Scientist: What is the target, and where does the binder sit on it?

Colleague: It is a DUF7673 domain-containing protein from Gammaproteobacteria. The site spans its N-terminal helix, the end of a later helix and nearby loops. Every structure here is predicted, and every effect on binding is a computed judgment of the modelled interface rather than a measurement.

Scientist: The target sequence is: MANERFFAVMEETEFLRQKLTVTERDYSEAVSSLIDLAMDDTSASRAAAQILLSTYNGNSYHMDLTDLCVLDLKYVEQALIVLRGRVMLSKEPQEMIDYGQTKFSELERQWEHLYVKNRHKD

The starting design, a 70-residue minibinder with two helices, is: HIEFPSEEARRARIERGGRLVREYIARKTELFRSAAPHRSPREQERDGRELREDIAEASNEFQEFLRQAQ

Co-folded model of the target and the binder:
């Protein structure tokens, strides 16, 4: 019946919301940690940069998802927290840290070859 | 038609359904707004159309519940 389906859908949505959400503190801490990692020049740094930049501006930056495999598990957890925060808290990652826009501009400069129009240039 | 054990139960169910649908709509709208700065014009038009369809569907299903709860 429409009544049972309506409440089943709405209540499942509320349950999933609670299951998926993260705190603002966890989101902020994960962004900060991944920024520190992204300022280096390793494959893990490149993966961190992709998570940060794609959640910052998905039109300009994409992620190769198998690059998550190079991250230590603590950074994988933090990457997943950033994804959940971006979706569930509706805040962009630069909003979560002090001087966030400045730090993300620095990431853009350091990782300019990750910009989607530059990724296809050899 | 839906049978309720009391008028109080009927009113409570109606009130809960109304809160749930309002929260659903608010969340869908916020996600649309949060994604919008980084969408192409075509993507934003598609997202807006899908948002309106989702709202209409949820609203229609709630209205059908209200008719059955009379």
């Amino acid at each position: 019946m429409a009544n049972e389906r309506f409440f089943a859908v709405m209540e499942e949505t509320e349950f999933l919301r609670q299951k998926l959400t993260v705190t603002e503190r966890d989101y902020s801490e994960a962004v900060s940690s991944l920024i520190d990692l992204a300022m280096d020049d390793t494959s893990a740094s490149r993966a961190a940069a992709q998570i940060l930049l794609s959640t910052y501006n998905g039109n300009s930056y994409h992620m190769d998802l198998t690059d998550l495999c190079v991250l230590d598990l603590k950074y994988v957890e933090q990457a997943l927290i950033v994804l959940r925060g971006r979706v569930m808290l509706s805040k962009e990652p630069q909003e979560m840290i002090d001087y966030g826009q400045t730090k993300f501009s620095e990431l853009e400069r350091q990782w300019e070859h990750l910009y989607v129009k530059n990724r296809h240039k050899d | 038609h839906i049978e309720f054990p009391s008028e109080e139960a009927r009113r409570a169910r109606i009130e809960r359904g109304g809160r749930l649908v309002r929260e659903y709509i608010a969340r869908k709208t916020e996600l649309f707004r949060s994604a919008a700065p980084h969408r192409s014009p075509r993507e934003q038009e598609r997202d807006g159309r899908e948002l309106r369809e989702d709202i209409a569907e949820a609203s229609n299903e709630f209205q059908e519940f209200l008719r059955q709860a009379q």

Each variant is compared with the baseline, the best design so far. What does Ala35Glu do in the binder's first helix?

Colleague: It is predicted to destabilize the complex greatly. Ala35 only grazes the target's Arg86, and the variant has no reliable pose. An opposite charge nearby apparently does not guarantee that glutamate fits.

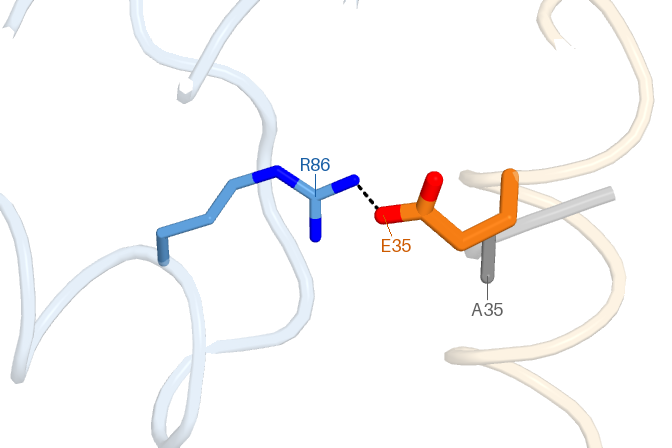
Ala35Glu beside the target's Arg86, with the old side chain gray, the new one orange and target residues blue. Dashes in these pictures mark polar contacts in a single prediction; some don't hold up in repeat predictions, and the text doesn't count them.

Scientist: What about Leu20Val, in the same helix?

Colleague: That is far inferior by the score. Leu20 rests against the target's Phe7 and Met10, whereas the variant cannot be placed confidently. Valine is shorter and less suited to helices, so it may cover this hydrophobic patch poorly.

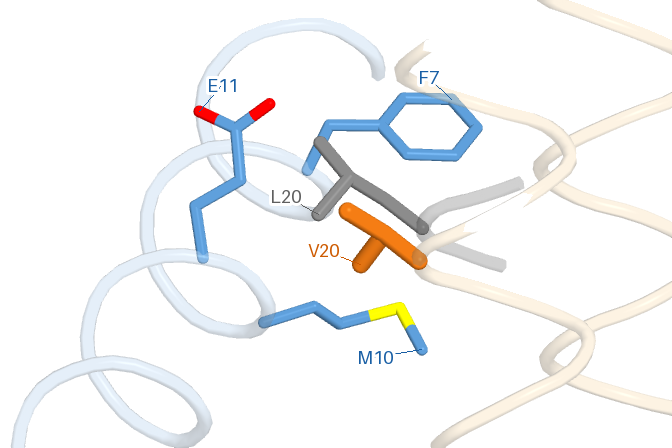
Leu20Val with the target's Phe7, Met10 and Glu11.

Scientist: And Gly17Tyr/Glu30Arg/Ala58Gln/Gln68Glu?

Colleague: A much weaker binder is expected. In the baseline, Glu30 lies against the target's Ser90, while the other three lightly touch its N-terminal helix. No dependable pose emerges, and the blame cannot be divided among the edits.

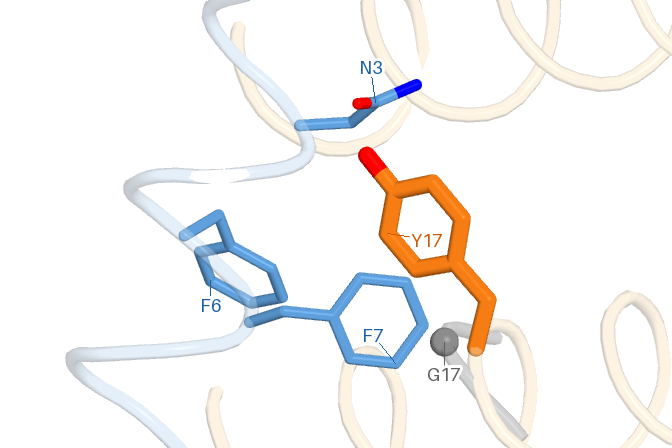
Gly17Tyr with the target's Asn3, Phe6 and Phe7.

Scientist: How does Arg27Phe fare, in the first helix?

Colleague: It is far superior by the score and becomes the baseline. Arginine contacts the target's Met88; phenylalanine keeps that contact and adds the target's Arg17. A neutral ring probably suits the space between methionine and arginine better than another positive charge. The binder's His38 also gains a backbone hydrogen bond to the target's Asn59.

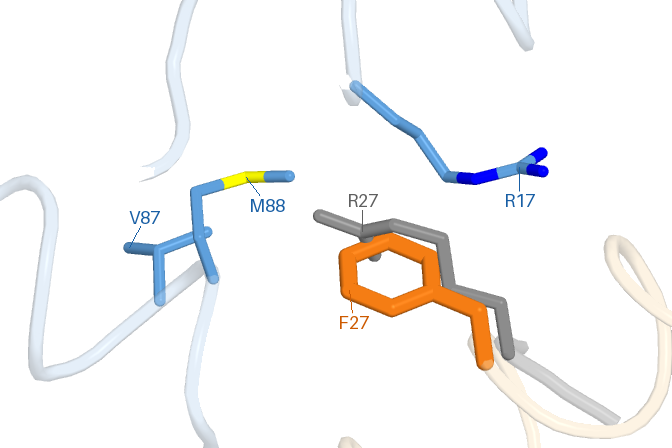
Arg27Phe with the target's Arg17, Val87 and Met88.

Scientist: What about Ala58Gln alone, in the second helix?

Colleague: It is predicted to stabilize the complex and is carried forward. Alanine scarcely reaches the target's Phe6 and Met10, while glutamine packs against Met10, so the extra length likely helps. A useful edit can thus hide within a losing combination.

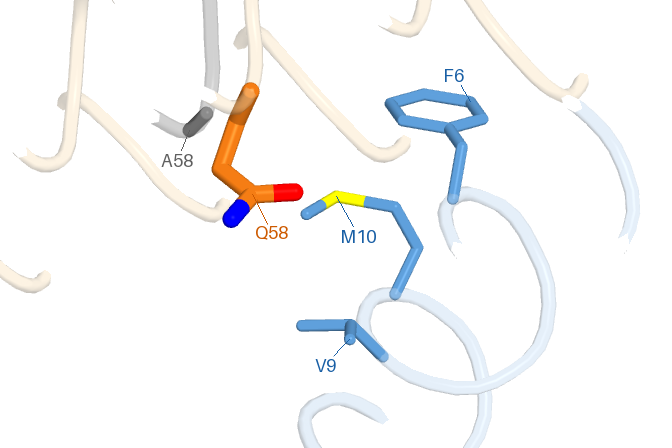
Ala58Gln with the target's Phe6, Val9 and Met10.

Scientist: And Glu61Gly, a turn further along?

Colleague: This variant is expected to be a far weaker binder. Glu61 leans on the target's Phe6, which glycine hardly touches, and the binder's Ser34 loses a hydrogen bond to the target's Arg86. Lost packing or a looser helix may matter with these particular neighbours.

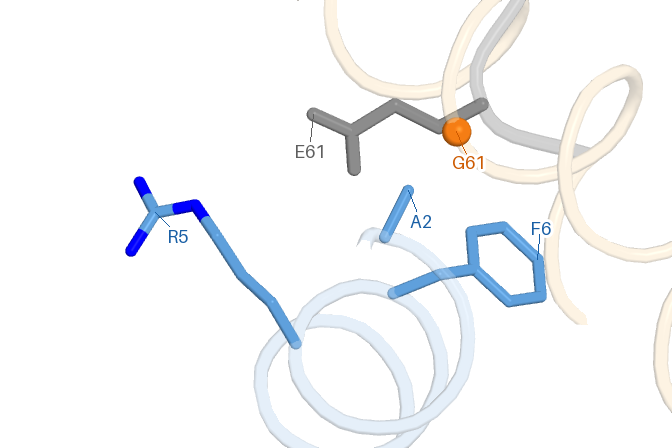
Glu61Gly with the target's Ala2, Arg5 and Phe6.

Scientist: What happens with Gly17Ser/Tyr24Ala/His38Val/Glu61Phe?

Colleague: Strong destabilization is predicted, with no trustworthy pose. In the baseline, Tyr24 covers the target's Met10 and Thr13, and the loop residue His38 hydrogen-bonds to the target's Glu92 and Tyr56 backbone. Alanine lacks that reach and valine those polar atoms, though no edit is isolated here.

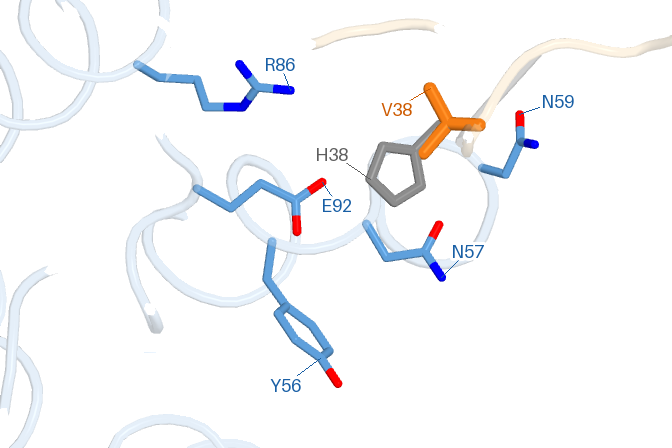
His38Val, laid onto the earlier design's pose, with the target's Tyr56, Asn57 and Glu92.

Scientist: And Val21Leu/Leu31Gln/Gln44Arg/Glu61Gly?

Colleague: It is expected to be a stronger binder, and all four edits enter the baseline. Leu21 keeps valine's contact with the target's Phe6. Gln31 replaces packing against the target's Val87 with a hydrogen bond to its backbone, while position 44 makes no lasting contact either way. Elsewhere, the binder's Glu57 gains a salt bridge to the target's Arg5, and its Gln68 a hydrogen bond to the target's Asn3.

Gly61 still only brushes the target, so its cost seems to depend on context or to be outweighed. No single edit can take the credit.

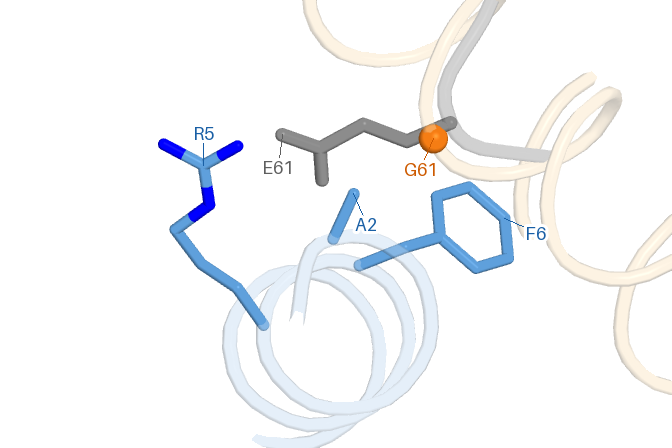
Glu61Gly in the combined variant, with the target's Ala2, Arg5 and Phe6.

Scientist: What does Leu21Phe do?

Colleague: It is about level by the score, so leucine stays. The ring keeps the target's Phe6 and adds its Met10, but the binder's Gln31 loses its bond to the target backbone. Gain and loss may cancel.

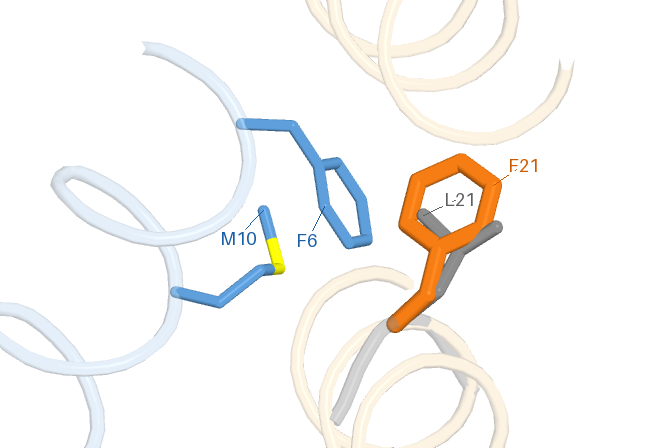
Leu21Phe with the target's Phe6 and Met10.

Scientist: How about Arg13Phe/Glu23Tyr/Gln58Val/Phe65Tyr?

Colleague: By the score it is far inferior, and its placement is uncertain. The edits remove the charge that pairs Arg13 with the target's Glu11, shorten position 58, and add a hydroxyl where Phe65 meets the target's Asn3 and Phe7. Any of the four could contribute.

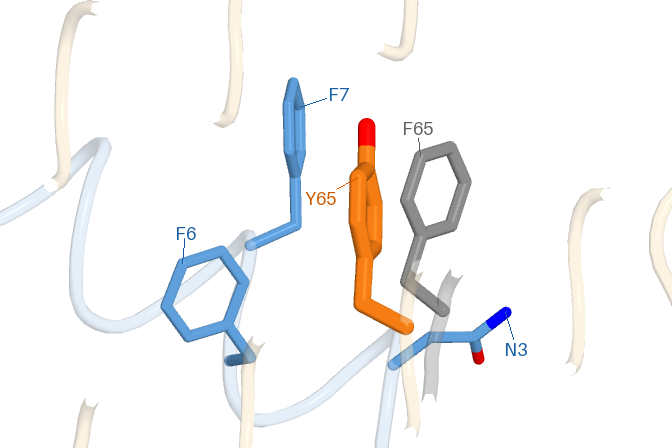
Phe65Tyr with the target's Asn3, Phe6 and Phe7.

Scientist: And Ser34Ala, late in the first helix?

Colleague: A weaker binder is expected. Alanine retains the backbone hydrogen bond to the target's Arg86 and the packing against its Ser90, but loses serine's other bonds, to Arg86 and the Ser90 backbone. That suggests the hydroxyl matters.

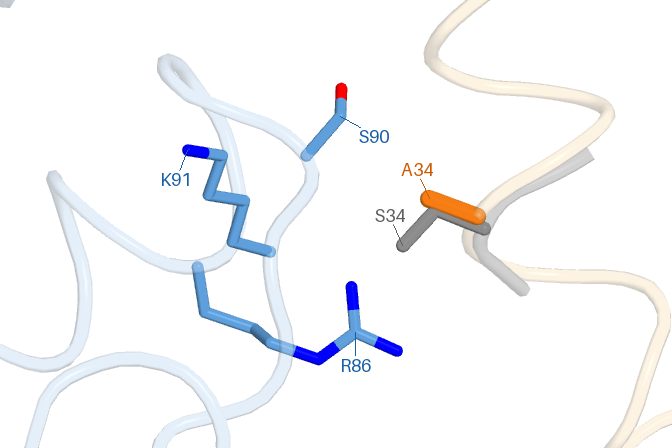
Ser34Ala with the target's Arg86, Ser90 and Lys91.

Scientist: What comes of Arg16Lys/Leu20Phe/Ala35Gly/Phe62Ile?

Colleague: The set is predicted to destabilize the complex severely. Phe20 spreads over the target's Phe6, Val9, Met10 and Thr13, but binder positions 13, 16 and 19 lose their salt bridges to the target's Glu11 and Glu14. Positions 35 and 62 keep similar contacts. Broader packing apparently fails to replace the charge pairing.

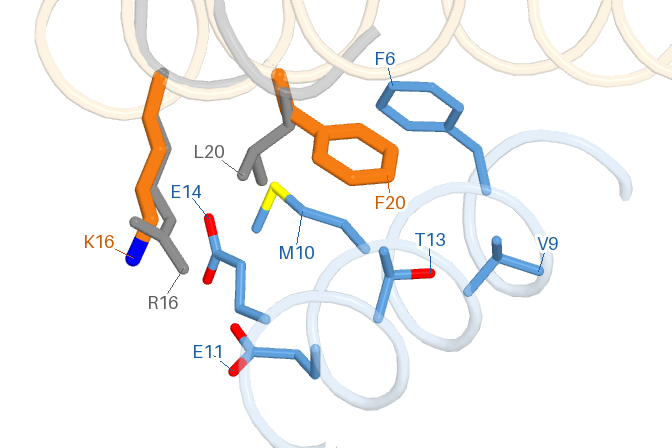
Leu20Phe and Arg16Lys with the target's Phe6, Val9, Met10, Glu11, Thr13 and Glu14.

Scientist: And Ile2Arg/Leu20Ala/Leu21Phe/Gln31His?

Colleague: It is expected to bind much more weakly. Ala20 still touches the target's Met10 but no longer its Glu14, and His31 lacks glutamine's bond to the target backbone. The binder's Arg13, Arg16 and Arg19 each lose a salt bridge. Since Leu21Phe alone is neutral, the other edits or their combination are likelier causes.

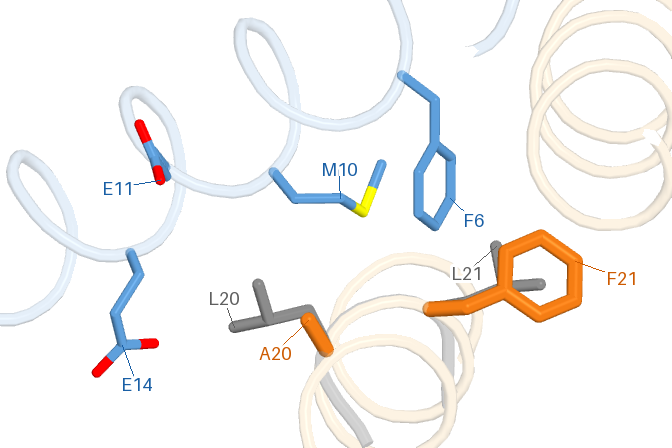
Leu20Ala and Leu21Phe with the target's Phe6, Met10, Glu11 and Glu14.

Scientist: How does Ser34Asn compare?

Colleague: It is inferior by the score. Asparagine bonds to the backbone of the target's Leu89, but gives up serine's side-chain bond to the target's Arg86 and its contacts with Ser90. Polarity alone seems insufficient without serine's compact geometry.

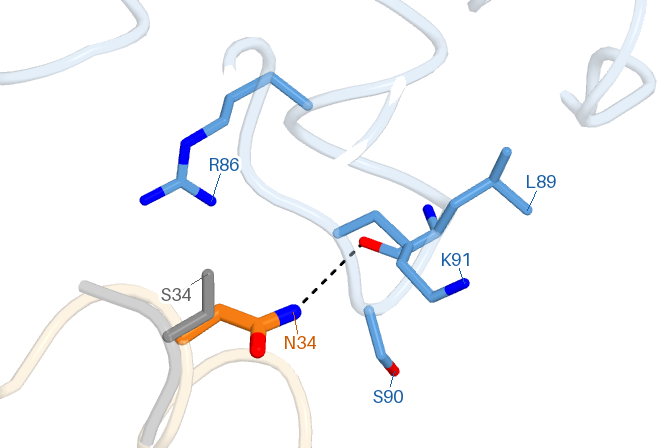
Ser34Asn with the target's Arg86, Leu89 and Ser90.

Scientist: What about Gly17Ile, in the first helix?

Colleague: A large destabilization is predicted. Glycine just skims the target's Phe6 and Phe7. Isoleucine presses on Phe6, the binder shifts, and its Arg13 and Arg16 lose their salt bridges to the target's Glu11. Glycine probably allows a close approach, consistent with the poor results of combinations placing tyrosine or serine here.

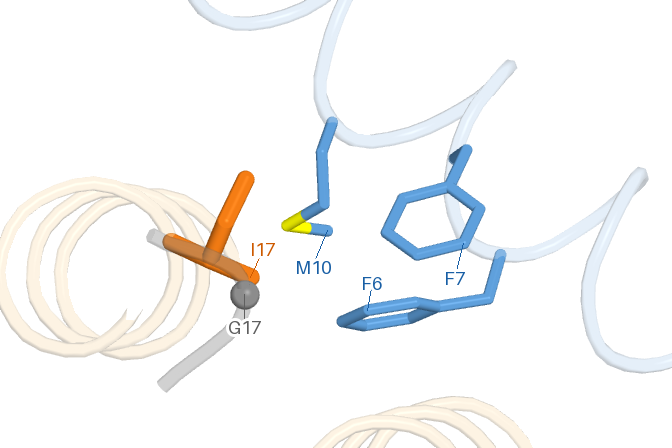
Gly17Ile with the target's Phe6, Phe7 and Met10.

Scientist: And Arg16Lys/Phe27Gln/Ser34His/Phe62Ser?

Colleague: That variant is far inferior by the score. Lys16 pairs with the target's Glu11 but not its Glu14, and Gln27 loses the target's Met88. His34 finds the backbone of the target's Val87 and Leu89, yet drops the side-chain bond to its Arg86. These losses may add up.

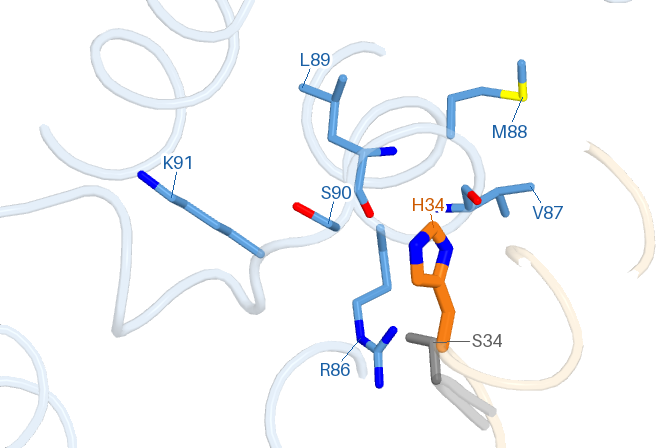
Ser34His with the target's Arg86, Val87, Leu89 and Ser90.

Scientist: What does Glu57Ile do, in the second helix?

Colleague: Predicted binding is essentially unchanged, and the baseline stays. The salt bridge to the target's Arg5 disappears and isoleucine finds no steady partner, so that bridge seems to contribute little.

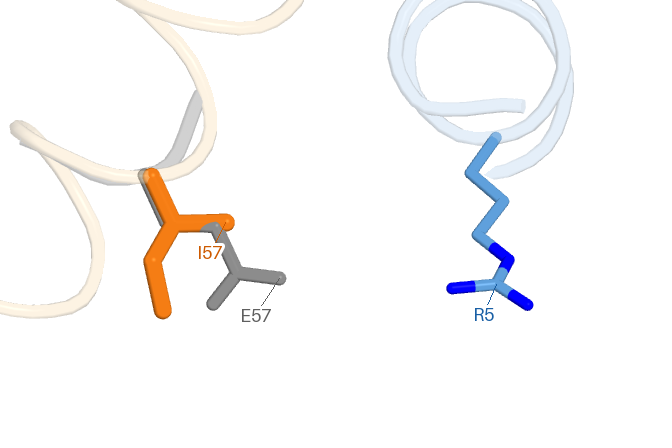
Glu57Ile with the target's Arg5.

Scientist: And Tyr24Asn, in the first?

Colleague: It is predicted to destabilize the complex. Tyrosine lies across the target's Met10 and Thr13, which asparagine hardly reaches. The small amide probably leaves that surface less well covered.

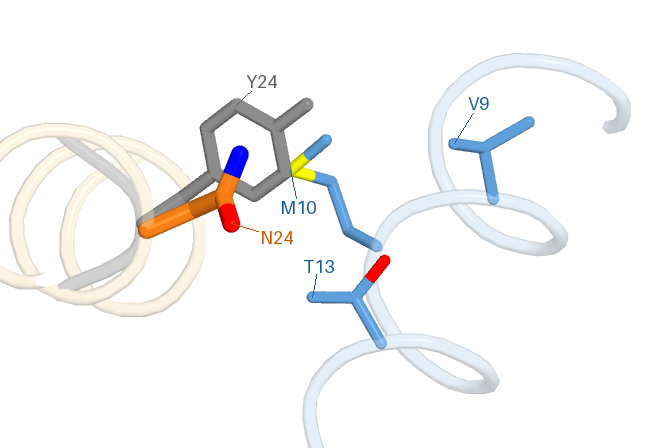
Tyr24Asn with the target's Val9, Met10 and Thr13.

Scientist: How does Arg13Val/Phe27Met/Glu30Tyr/Phe65Leu fare?

Colleague: A far weaker binder is expected. It adopts a different pose, with Met27 against the target's Leu20, Leu83 and Arg84, and Tyr30 taking over the target's Arg17 and Met88. Binder positions 13 and 65 both leave the target's Phe7. The new contacts apparently do not compensate for the arrangement they replace.

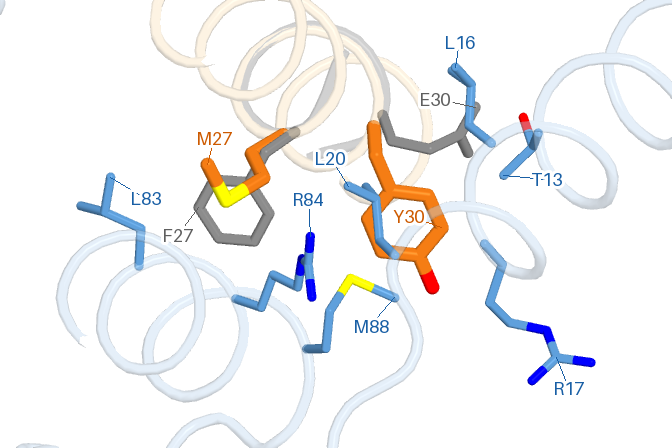
Phe27Met and Glu30Tyr, with the old binder laid onto the new pose, beside the target's Arg17, Leu20, Leu83, Arg84 and Met88.

Scientist: Which design is best overall?

Colleague: The one carrying Val21Leu/Arg27Phe/Leu31Gln/Gln44Arg/Ala58Gln/Glu61Gly. It is far superior to the start by the score, and its interface is confidently predicted.

Its sequence is: HIEFPSEEARRARIERGGRLLREYIAFKTEQFRSAAPHRSPRERERDGRELREDIAEQSNGFQEFLRQAQ

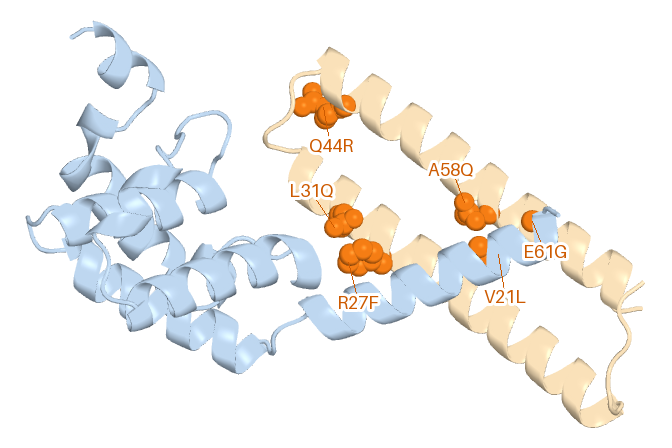
The final complex, with the target pale blue, the binder pale orange and side chains that differ from the start as orange spheres.

Scientist: So what does this target want from a binder?

Colleague: The predictions favor close packing over the target's Phe6, Phe7 and Met10. On the binder, that means Leu20, Tyr24 and Gln58, leucine or phenylalanine at 21, and glycine at 17 to leave room. Phe62 and Phe65 add cover, while Arg13, Arg16 and Arg19 pair with the target's Glu11 and Glu14, although no single edit tests those five positions.

Further along, they favor Phe27 against the target's Arg17 and Met88, and serine's small hydroxyl at 34 beside the target's Arg86 and Ser90. The binder's Gln31 and His38 supply neighbouring hydrogen bonds, whereas its salt bridge from 57 looks dispensable.

The predictions argue against bulk at binder position 17, shorter side chains at 20 or 24, replacing Ser34, and glutamate at 35. Glycine at 61 calls for caution, since it fares badly alone and is accepted only alongside other edits.